Interviewer: Which surface of the target does the binder cover?

Designer: A largely hydrophobic patch, formed by helices and a neighbouring loop and edged with positive charges, on a putative START-like domain-containing protein from Rosoideae. All structures and binding outcomes here come from computation, not measurement.

Interviewer: The target sequence is MAQIAKIESHAELKSSAEKFYGFFKNNMSSFVQMFPQIFKNFEVVGGGEIRAGSVTKWTYDIGEGVMAAKIKIQALDDGNTSITFLVFEGDLLKVYNSFKAKLQLTKAGNGGSIVKWTLEFEKANANSPDPKIYAEQAIKVSKGIDAYLGRA

The starting 70-residue minibinder is PEIPESLDFSNFTPEDLEAFREDWAALEEAYERGEATLYSIVSFAFRFMDLDDNDDFFDELFDLFGDNAQ

Folding the sequences together gives this model.
């Protein structure tokens, strides 16, 4: 019986929750320049700013060749500094029947924050792996953004 | 800027170390011309952070290259 599974990862950041969240929400198009080893293309369908209900198109390479995905911004909560990404089309859905990612920032001491990535997924078959590489890369990207924000 | 002595290359293969040196030289040239960008520093650090067991890797690179970046 297929079931929804969840994995989480987190890191402490020097940036405030609000600063990191705002950058992530408003600057995903920059990821192609900042992290070209992973992100190859990014597009908001219809253009404009990211908001709840926005559809985005990504081309990326997580180390297994170039893949494509369409991702809906399922929830965007400025007050709690969280974003939920729903993958609804793409190569990932050959491996998973469902796949969501949630970005959450919370306050830490000394003005910093904790970034948490939660991946919620249903494996398409018994041989589908846990998506640990996605969680790992999400944390690395978060650390890269944090370092950038400390200098920008 | 010179490669910091604090960077730990013990996990690098000869091929990884060659790639690092090539990309470092390119970043150093861009820095000397005032053409390095903050994004390019991030991109370099991201490429090699898995191979380097230094938690402060990004900070060290920004200290070296960031004062002349855009």
């Amino acid at each position: 019986m297929a079931q929804i599974a969840k994995i989480e990862s987190h890191a402490e950041l020097k940036s405030s929750a609000e600063k990191f969240y705002g950058f992530f929400k408003n600057n995903m198009s920059s990821f192609v320049q900042m992290f070209p080893q992973i992100f190859k293309n990014f597009e908001v369908v219809g253009g404009g700013e990211i908001r709840a209900g926005s559809v985005t198109k990504w081309t990326y390479d997580i180390g297994e060749g170039v893949m494509a995905a369409k991702i809906k911004i399922q929830a965007l909560d400025d007050g709690n500094t969280s974003i939920t990404f729903l993958v609804f089309e793409g190569d990932l859905l050959k491996v998973y029947n469902s796949f969501k990612a949630k970005l959450q920032l919370t306050k830490a001491g000394n003005g910093g924050s904790i970034v948490k990535w939660t991946l919620e997924f249903e494996k398409a078959n018994a041989n589908s792996p846990d998506p640990k590489i996605y969680a790992e890369q999400a944390i690395k990207v978060s650390k890269g953004i944090d370092a950038y924000l400390g200098r920008a | 800027p010179e490669i910091p002595e604090s960077l730990d290359f013990s996990n690098f293969t000869p091929e990884d170390l060659e790639a690092f040196r090539e990309d470092w030289a390119a970043l150093e040239e861009a820095y000397e011309r005032g053409e390095a960008t903050l994004y390019s520093i991030v991109s370099f650090a991201f490429r090699f952070m898995d191979l380097d067991d230094n938690d402060d890797f990004f900070d060290e690179l920004f200290d070296l290259f960031g004062d002349n970046a855009q």

How do they meet?

Designer: The binder's second helix lies across the target's Met34, Phe35, Lys140 and Tyr148, and its third helix reaches Ala147 and Arg151. This design is our initial template. Each variant is compared with the template and replaces it only by improving on it.

Interviewer: What does L38M+D50G+F62M do?

Designer: The modelled interaction gets weaker. The binder's Asp50 forms a salt bridge with the target's Lys140, which glycine hardly reaches. The flexible methionines also cover less: Met38 loses the target's Ala152, and Met62 loses Ala147. Any of these losses could matter.

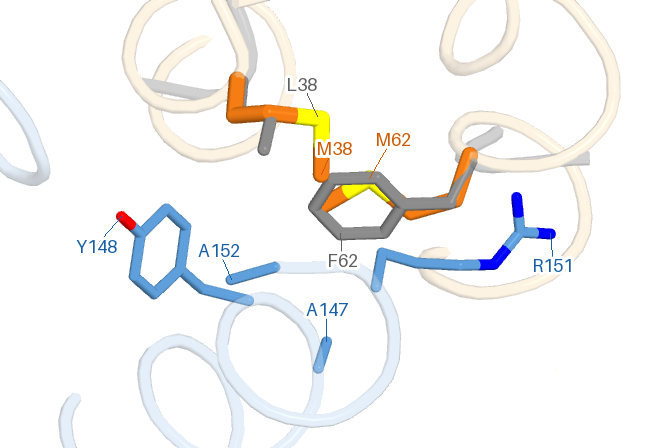
L38M and F62M near the target's Ala147, Tyr148, Arg151 and Ala152, with old side chains gray, new ones orange and target residues blue. Only one of the repeated predictions is pictured each time, with dashes for its possible hydrogen bonds; some don't hold up in repeat predictions, and the text doesn't count them.

Interviewer: And S43N+F62Y?

Designer: This also weakens the modelled interaction. The binder's Asn43 still hydrogen-bonds to the target's Met34 backbone but drops serine's bond to Gln37, while Tyr62 keeps Arg151 and loses Ala147. The binder's Val42 comes away from the target's Met34 and Phe35. Despite some new contacts elsewhere, the larger side chains may disturb the hydrophobic fit.

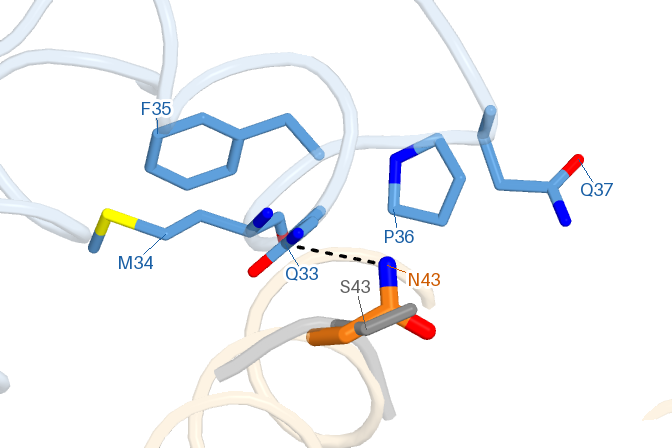
S43N beside the target's Met34, Pro36 and Gln37.

Interviewer: How does V42T+F62D fare?

Designer: The modelled interaction is far weaker, with no reliable binding arrangement. In the template, the binder's Val42 nestles among the target's Met34, Phe35, Gly144 and Tyr148. Threonine has a similar shape but brings a hydroxyl into that greasy site, while aspartate removes the ring lying against the target's Ala147 and Arg151. Both plausibly cost hydrophobic packing.

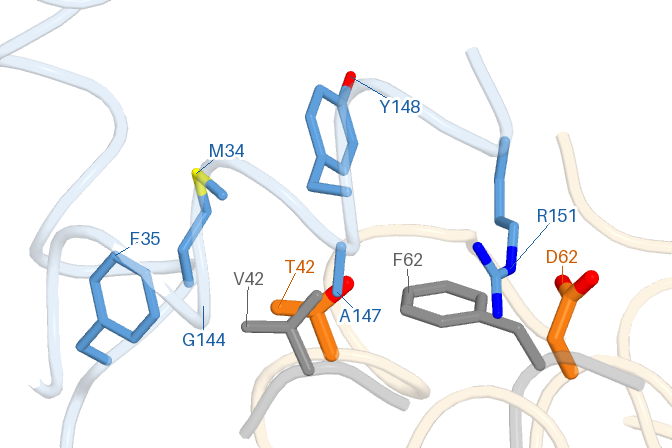
V42T and F62D with the target's Met34, Phe35, Tyr148 and Arg151.

Interviewer: What about V42A+M49F+F62L?

Designer: Again the modelled interaction weakens sharply, and the binder's placement is uncertain. Alanine could leave a cavity where Val42 sits, phenylalanine adds bulk beside the target's Lys140, and leucine offers Arg151 no flat face. Their effects can't be separated.

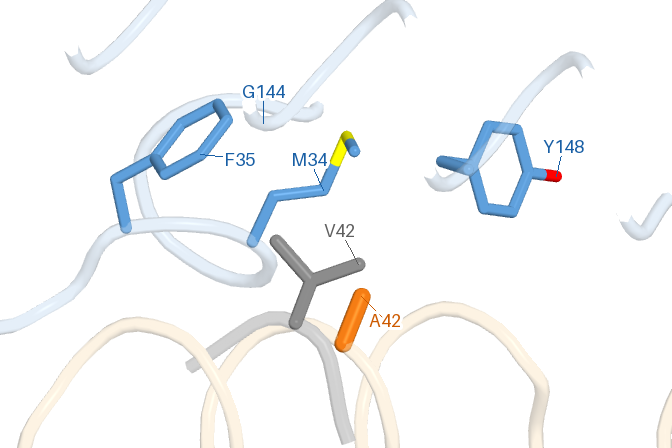
V42A among the target's Met34, Phe35, Gly144 and Tyr148.

Interviewer: What happens with Y39L+D63M?

Designer: It gives a much weaker modelled interaction and no dependable docking. The binder's Tyr39 hydrogen-bonds to the target's Ser30 and rests against Gln33, Met34 and Tyr148, while its Asp63 pairs with the target's Arg151. Neither replacement can make those polar interactions, which may explain the loss.

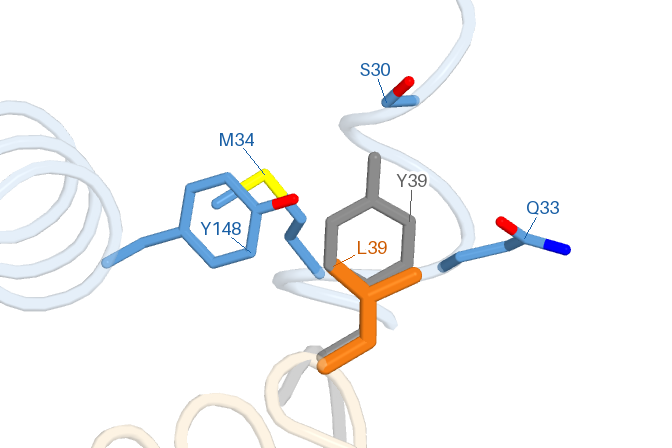
Y39L near the target's Ser30, Gln33, Met34 and Tyr148.

Interviewer: And S43A+R47K?

Designer: The modelled interaction gets stronger, making this the template. The binder's Ala43 keeps the backbone hydrogen bond to the target's Met34 and the packing on Pro36, though the bond to Gln37 goes. Lys47 leans on the target's Gln37 just as arginine does. With no contact gained, the cause is unclear, but alanine is small and favors helices, so it may steady this close approach.

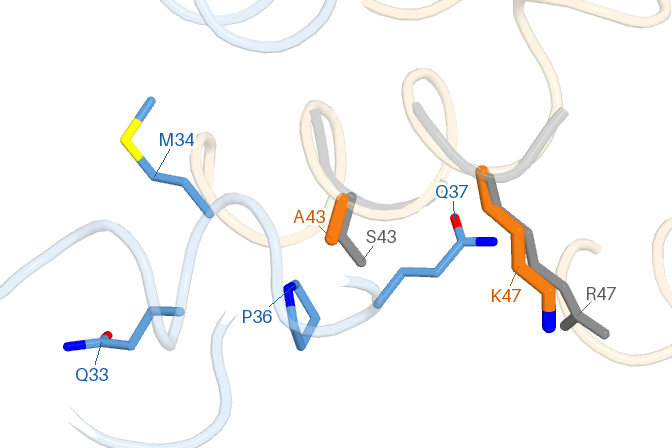
S43A and R47K beside the target's Met34, Pro36 and Gln37.

Interviewer: Where does A43E+F58Y+F62L lead?

Designer: To a far weaker modelled interaction, without a trustworthy complex. Glutamate puts a long, charged side chain where the binder's Ala43 sits close to the target's backbone. Tyr58 adds a hydroxyl to the ring covering the target's Gly144 and Ala147, and Leu62 removes the ring against Ala147, Tyr148 and Arg151. Crowding at binder position 43 is one possible cause.

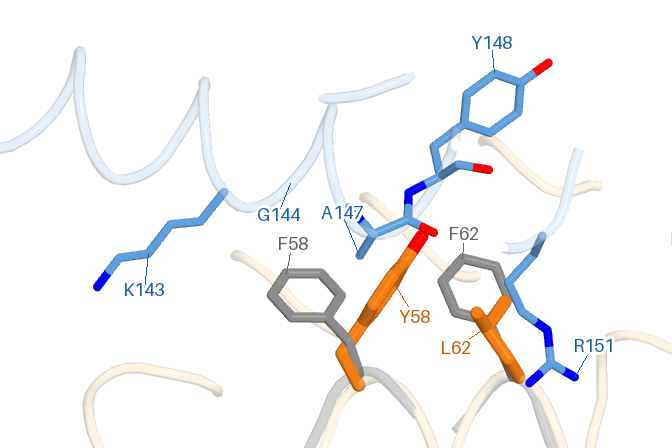
F58Y and F62L laid onto the earlier design's pose, near the target's Gly144, Ala147, Tyr148 and Arg151.

Interviewer: How about L27F+L38E+Y39G?

Designer: The modelled interaction becomes much weaker, and no convincing pose emerges. The binder's Leu38 and Tyr39 both pack against the target's Tyr148. Glutamate makes the first site charged, while glycine strips the second of its side chain and may loosen the helix. Leu27, in the binder's first helix, has no lasting target contact, so its mutation probably acts through the fold, if at all.

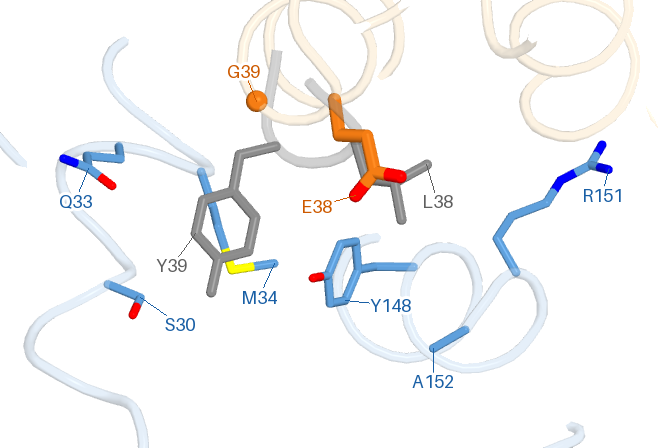
Y39G and L38E with the target's Ser30, Met34, Tyr148 and Ala152.

Interviewer: What does L38Y+F58Y give?

Designer: A stronger modelled interaction, and both mutations join the template. The binder's Tyr38 packs on the target's Tyr148 and Ala152, and Tyr58 on Gly144 and Ala147, the same partners as before. Elsewhere, the binder's Phe46 gains a backbone hydrogen bond to Lys140, and Phe62 leaves Ala147. Broad rings may suit the shallow surface that glycine and alanine provide. Evidently F58Y can be tolerated, which shifts suspicion for the earlier loss toward A43E and F62L.

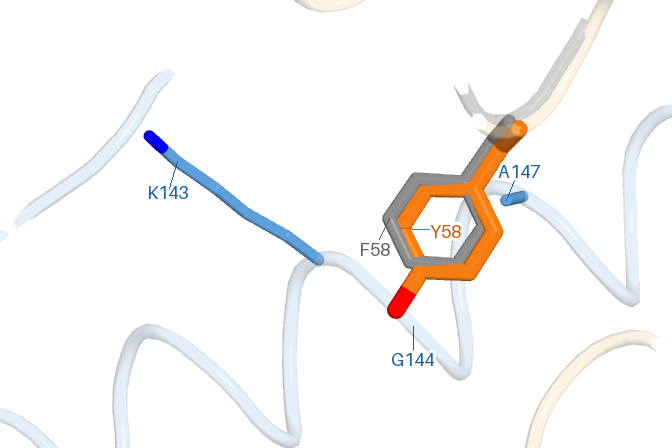
F58Y beside the target's Lys143, Gly144 and Ala147.

Interviewer: And E18A+Y39E+M49I?

Designer: The modelled interaction strengthens, so these are carried forward. The binder's Glu39 gives up the target's Ser30 but hydrogen-bonds to Tyr148 and still packs on Gln33 and Met34. Ile49 only grazes the target's Lys140, Val42 loses its contact with Gly144, and Ala18 lies off the interface. The new hydrogen bond could help, but it comes with two other mutations.

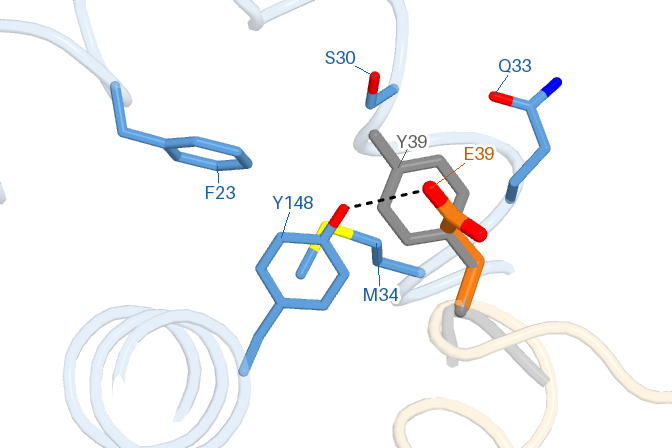
Y39E near the target's Ser30, Gln33, Met34 and Tyr148.

Interviewer: What comes of D52I+D55E?

Designer: The modelled interaction is stronger, and this becomes the template. Binder position 52 is in the second helix and 55 is in the following loop. Neither touches the target consistently, before or after, so contacts don't explain the gain. An effect on the binder's own shape is possible.

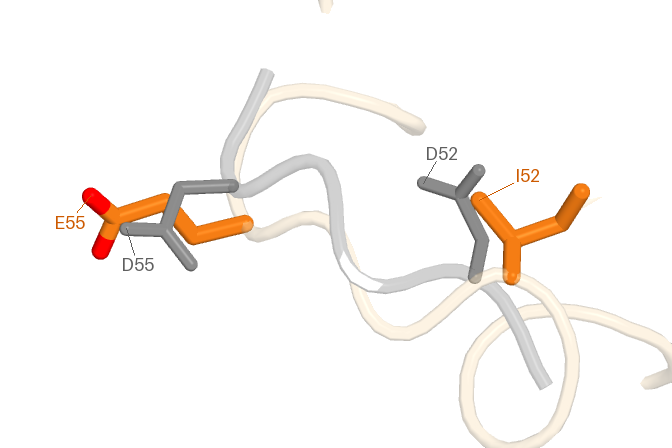
D52I and D55E, with no target residue close enough to be drawn.

Interviewer: What about E39Y+K47R?

Designer: The modelled interaction stays about the same, and so the template stands. The binder's Tyr39 regains the hydrogen bond to the target's Ser30 in place of glutamate's bond to Tyr148. Arg47 packs on the target's Gln37 as lysine does. These look like even trades.

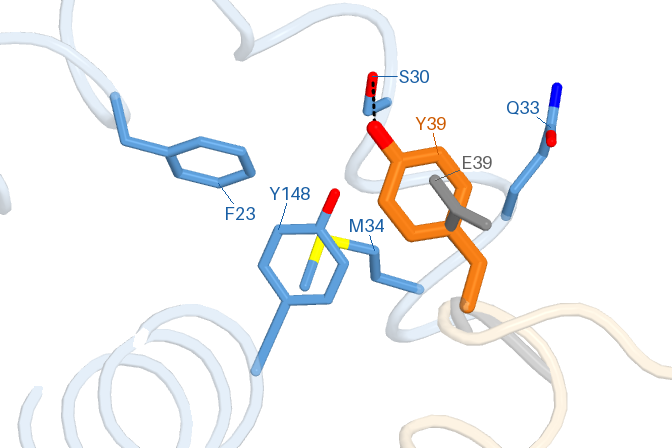
E39Y with the target's Ser30, Gln33, Met34 and Tyr148.

Interviewer: And E39Y+I52T?

Designer: There is little change in the modelled interaction, and neither mutation is kept. Tyr39 makes the same exchange, Thr52 stays clear of the target, and the binder's Phe46 picks up the target's Gln37. This suggests that neither Glu39 nor Ile52 is indispensable to the earlier gains.

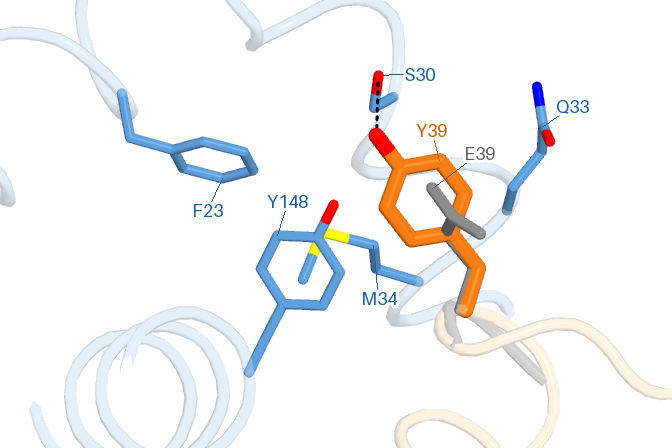
E39Y beside the target's Phe23, Ser30, Met34 and Tyr148.

Interviewer: How does E39Y+F62D compare?

Designer: Here the modelled interaction gets weaker. The binder's Asp62 hydrogen-bonds to the target's Ala152 backbone instead of packing on Arg151, and both Asp59 and Asp63 lose their salt bridges to that arginine. The binder's Tyr38 shifts from Ala152 to Arg151, and Tyr39 lacks its bond to Ser30. Since E39Y appears in two neutral variants, F62D is the likelier cause. The ring may hold the arginine where the acids can reach it.

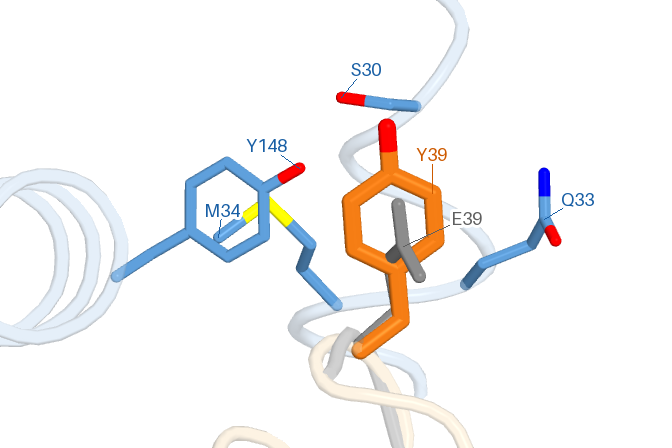
E39Y near the target's Ser30, Gln33, Met34 and Tyr148.

Interviewer: What does V42P+F62E do?

Designer: It weakens the modelled interaction greatly, leaving no well-defined pose. Proline lacks the backbone hydrogen a helix needs and may distort the binder right where Val42 meets the target's Met34 and Phe35. Glutamate, like aspartate, can't reproduce the ring's packing on the target's Arg151.

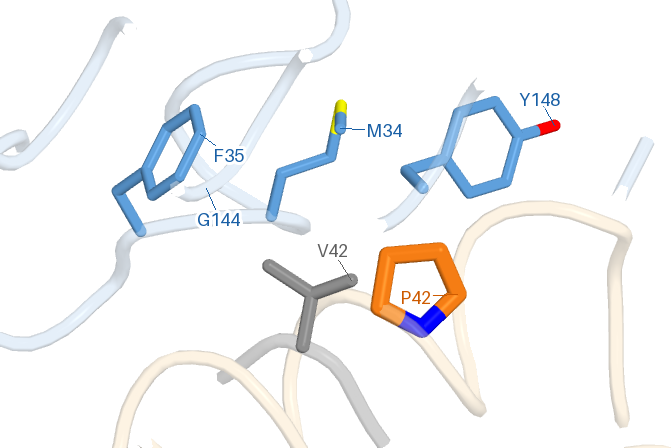
V42P among the target's Met34, Phe35, Gly144 and Tyr148.

Interviewer: And E39H+D50R?

Designer: The modelled interaction comes out weaker. The binder's His39 keeps glutamate's packing but loses its hydrogen bond to the target's Tyr148. Arg50 still touches the target's Lys140, but now sets positive charge against positive charge where there was a salt bridge. Repulsion is a reasonable explanation, though the lost hydrogen bond may contribute.

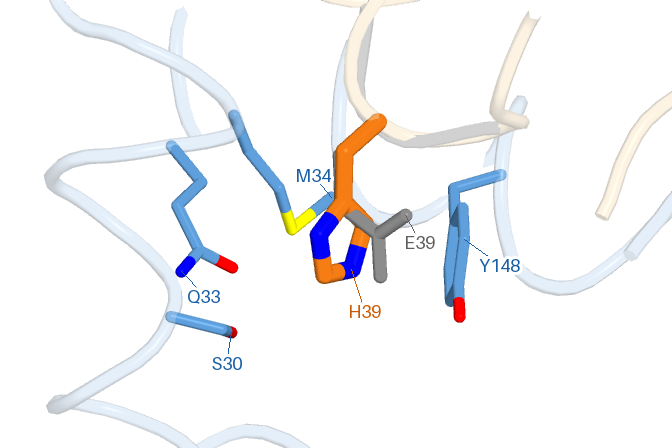
E39H beside the target's Gln33, Met34 and Tyr148.

Interviewer: What happens with Y58A+D59I?

Designer: The modelled interaction is far weaker, and the binder has no credible placement. Alanine removes the ring covering the target's Gly144 and Ala147, and isoleucine removes the charge with which Asp59 now pairs with Arg151. Together they probably loosen the third helix's hold.

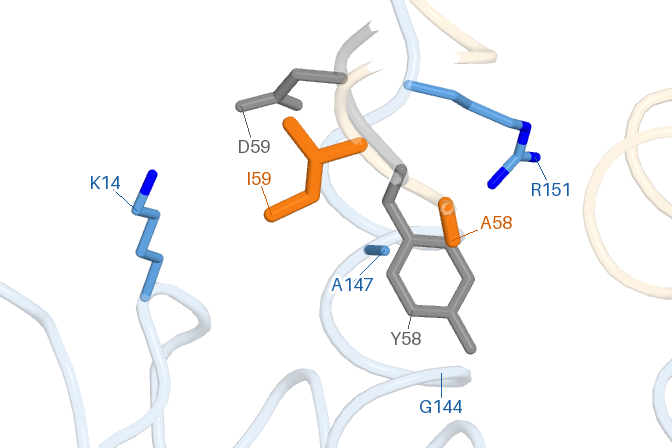
D59I and Y58A with the target's Lys14, Gly144, Ala147 and Arg151.

Interviewer: Which design is best overall?

Designer: The template carrying E18A+L38Y+Y39E+S43A+R47K+M49I+D52I+D55E+F58Y. Its modelled interaction is far stronger than the starting design's, and its interface is predicted with confidence.

Its sequence is PEIPESLDFSNFTPEDLAAFREDWAALEEAYERGEATYESIVAFAFKFIDLIDNEDFYDELFDLFGDNAQ

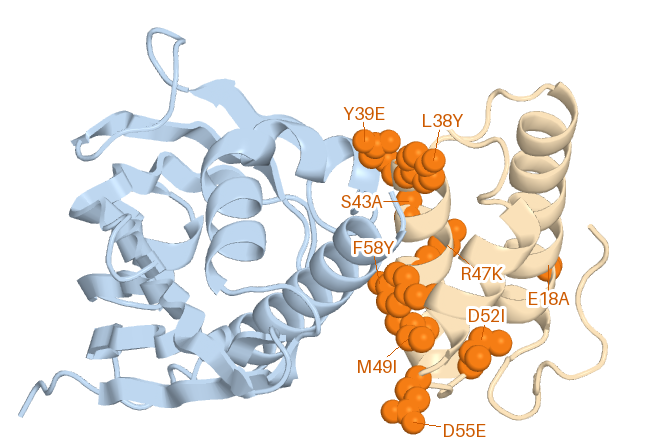
The whole final complex, with the target pale blue, the binder pale orange and side chains that differ from the start as orange spheres.

Interviewer: So what does this target want from a binder?

Designer: The predictions favor a hydrophobic centre, with the binder's Val42 against the target's Met34, Phe35, Gly144 and Tyr148, and its Phe46, never varied here, against Phe35, Ile38, Lys140 and Val141. Binder position 43 does best with a small residue such as alanine. Aromatic rings suit 38, 58 and 62, covering the target's Tyr148, Ala147 and Arg151 respectively. Position 39 accepts glutamate or tyrosine, which can both pack and hydrogen-bond, and 47 accepts lysine or arginine.

Around that centre, the predictions favor acids: the binder's Asp50 facing the target's Lys140, and Asp59 and Asp63 facing Arg151. They argue against removing or reversing those charges, replacing Val42 or Phe62, enlarging position 43, or cutting 39 or 58 down to a tiny residue. Since every variant combines mutations, each of these preferences is an inference.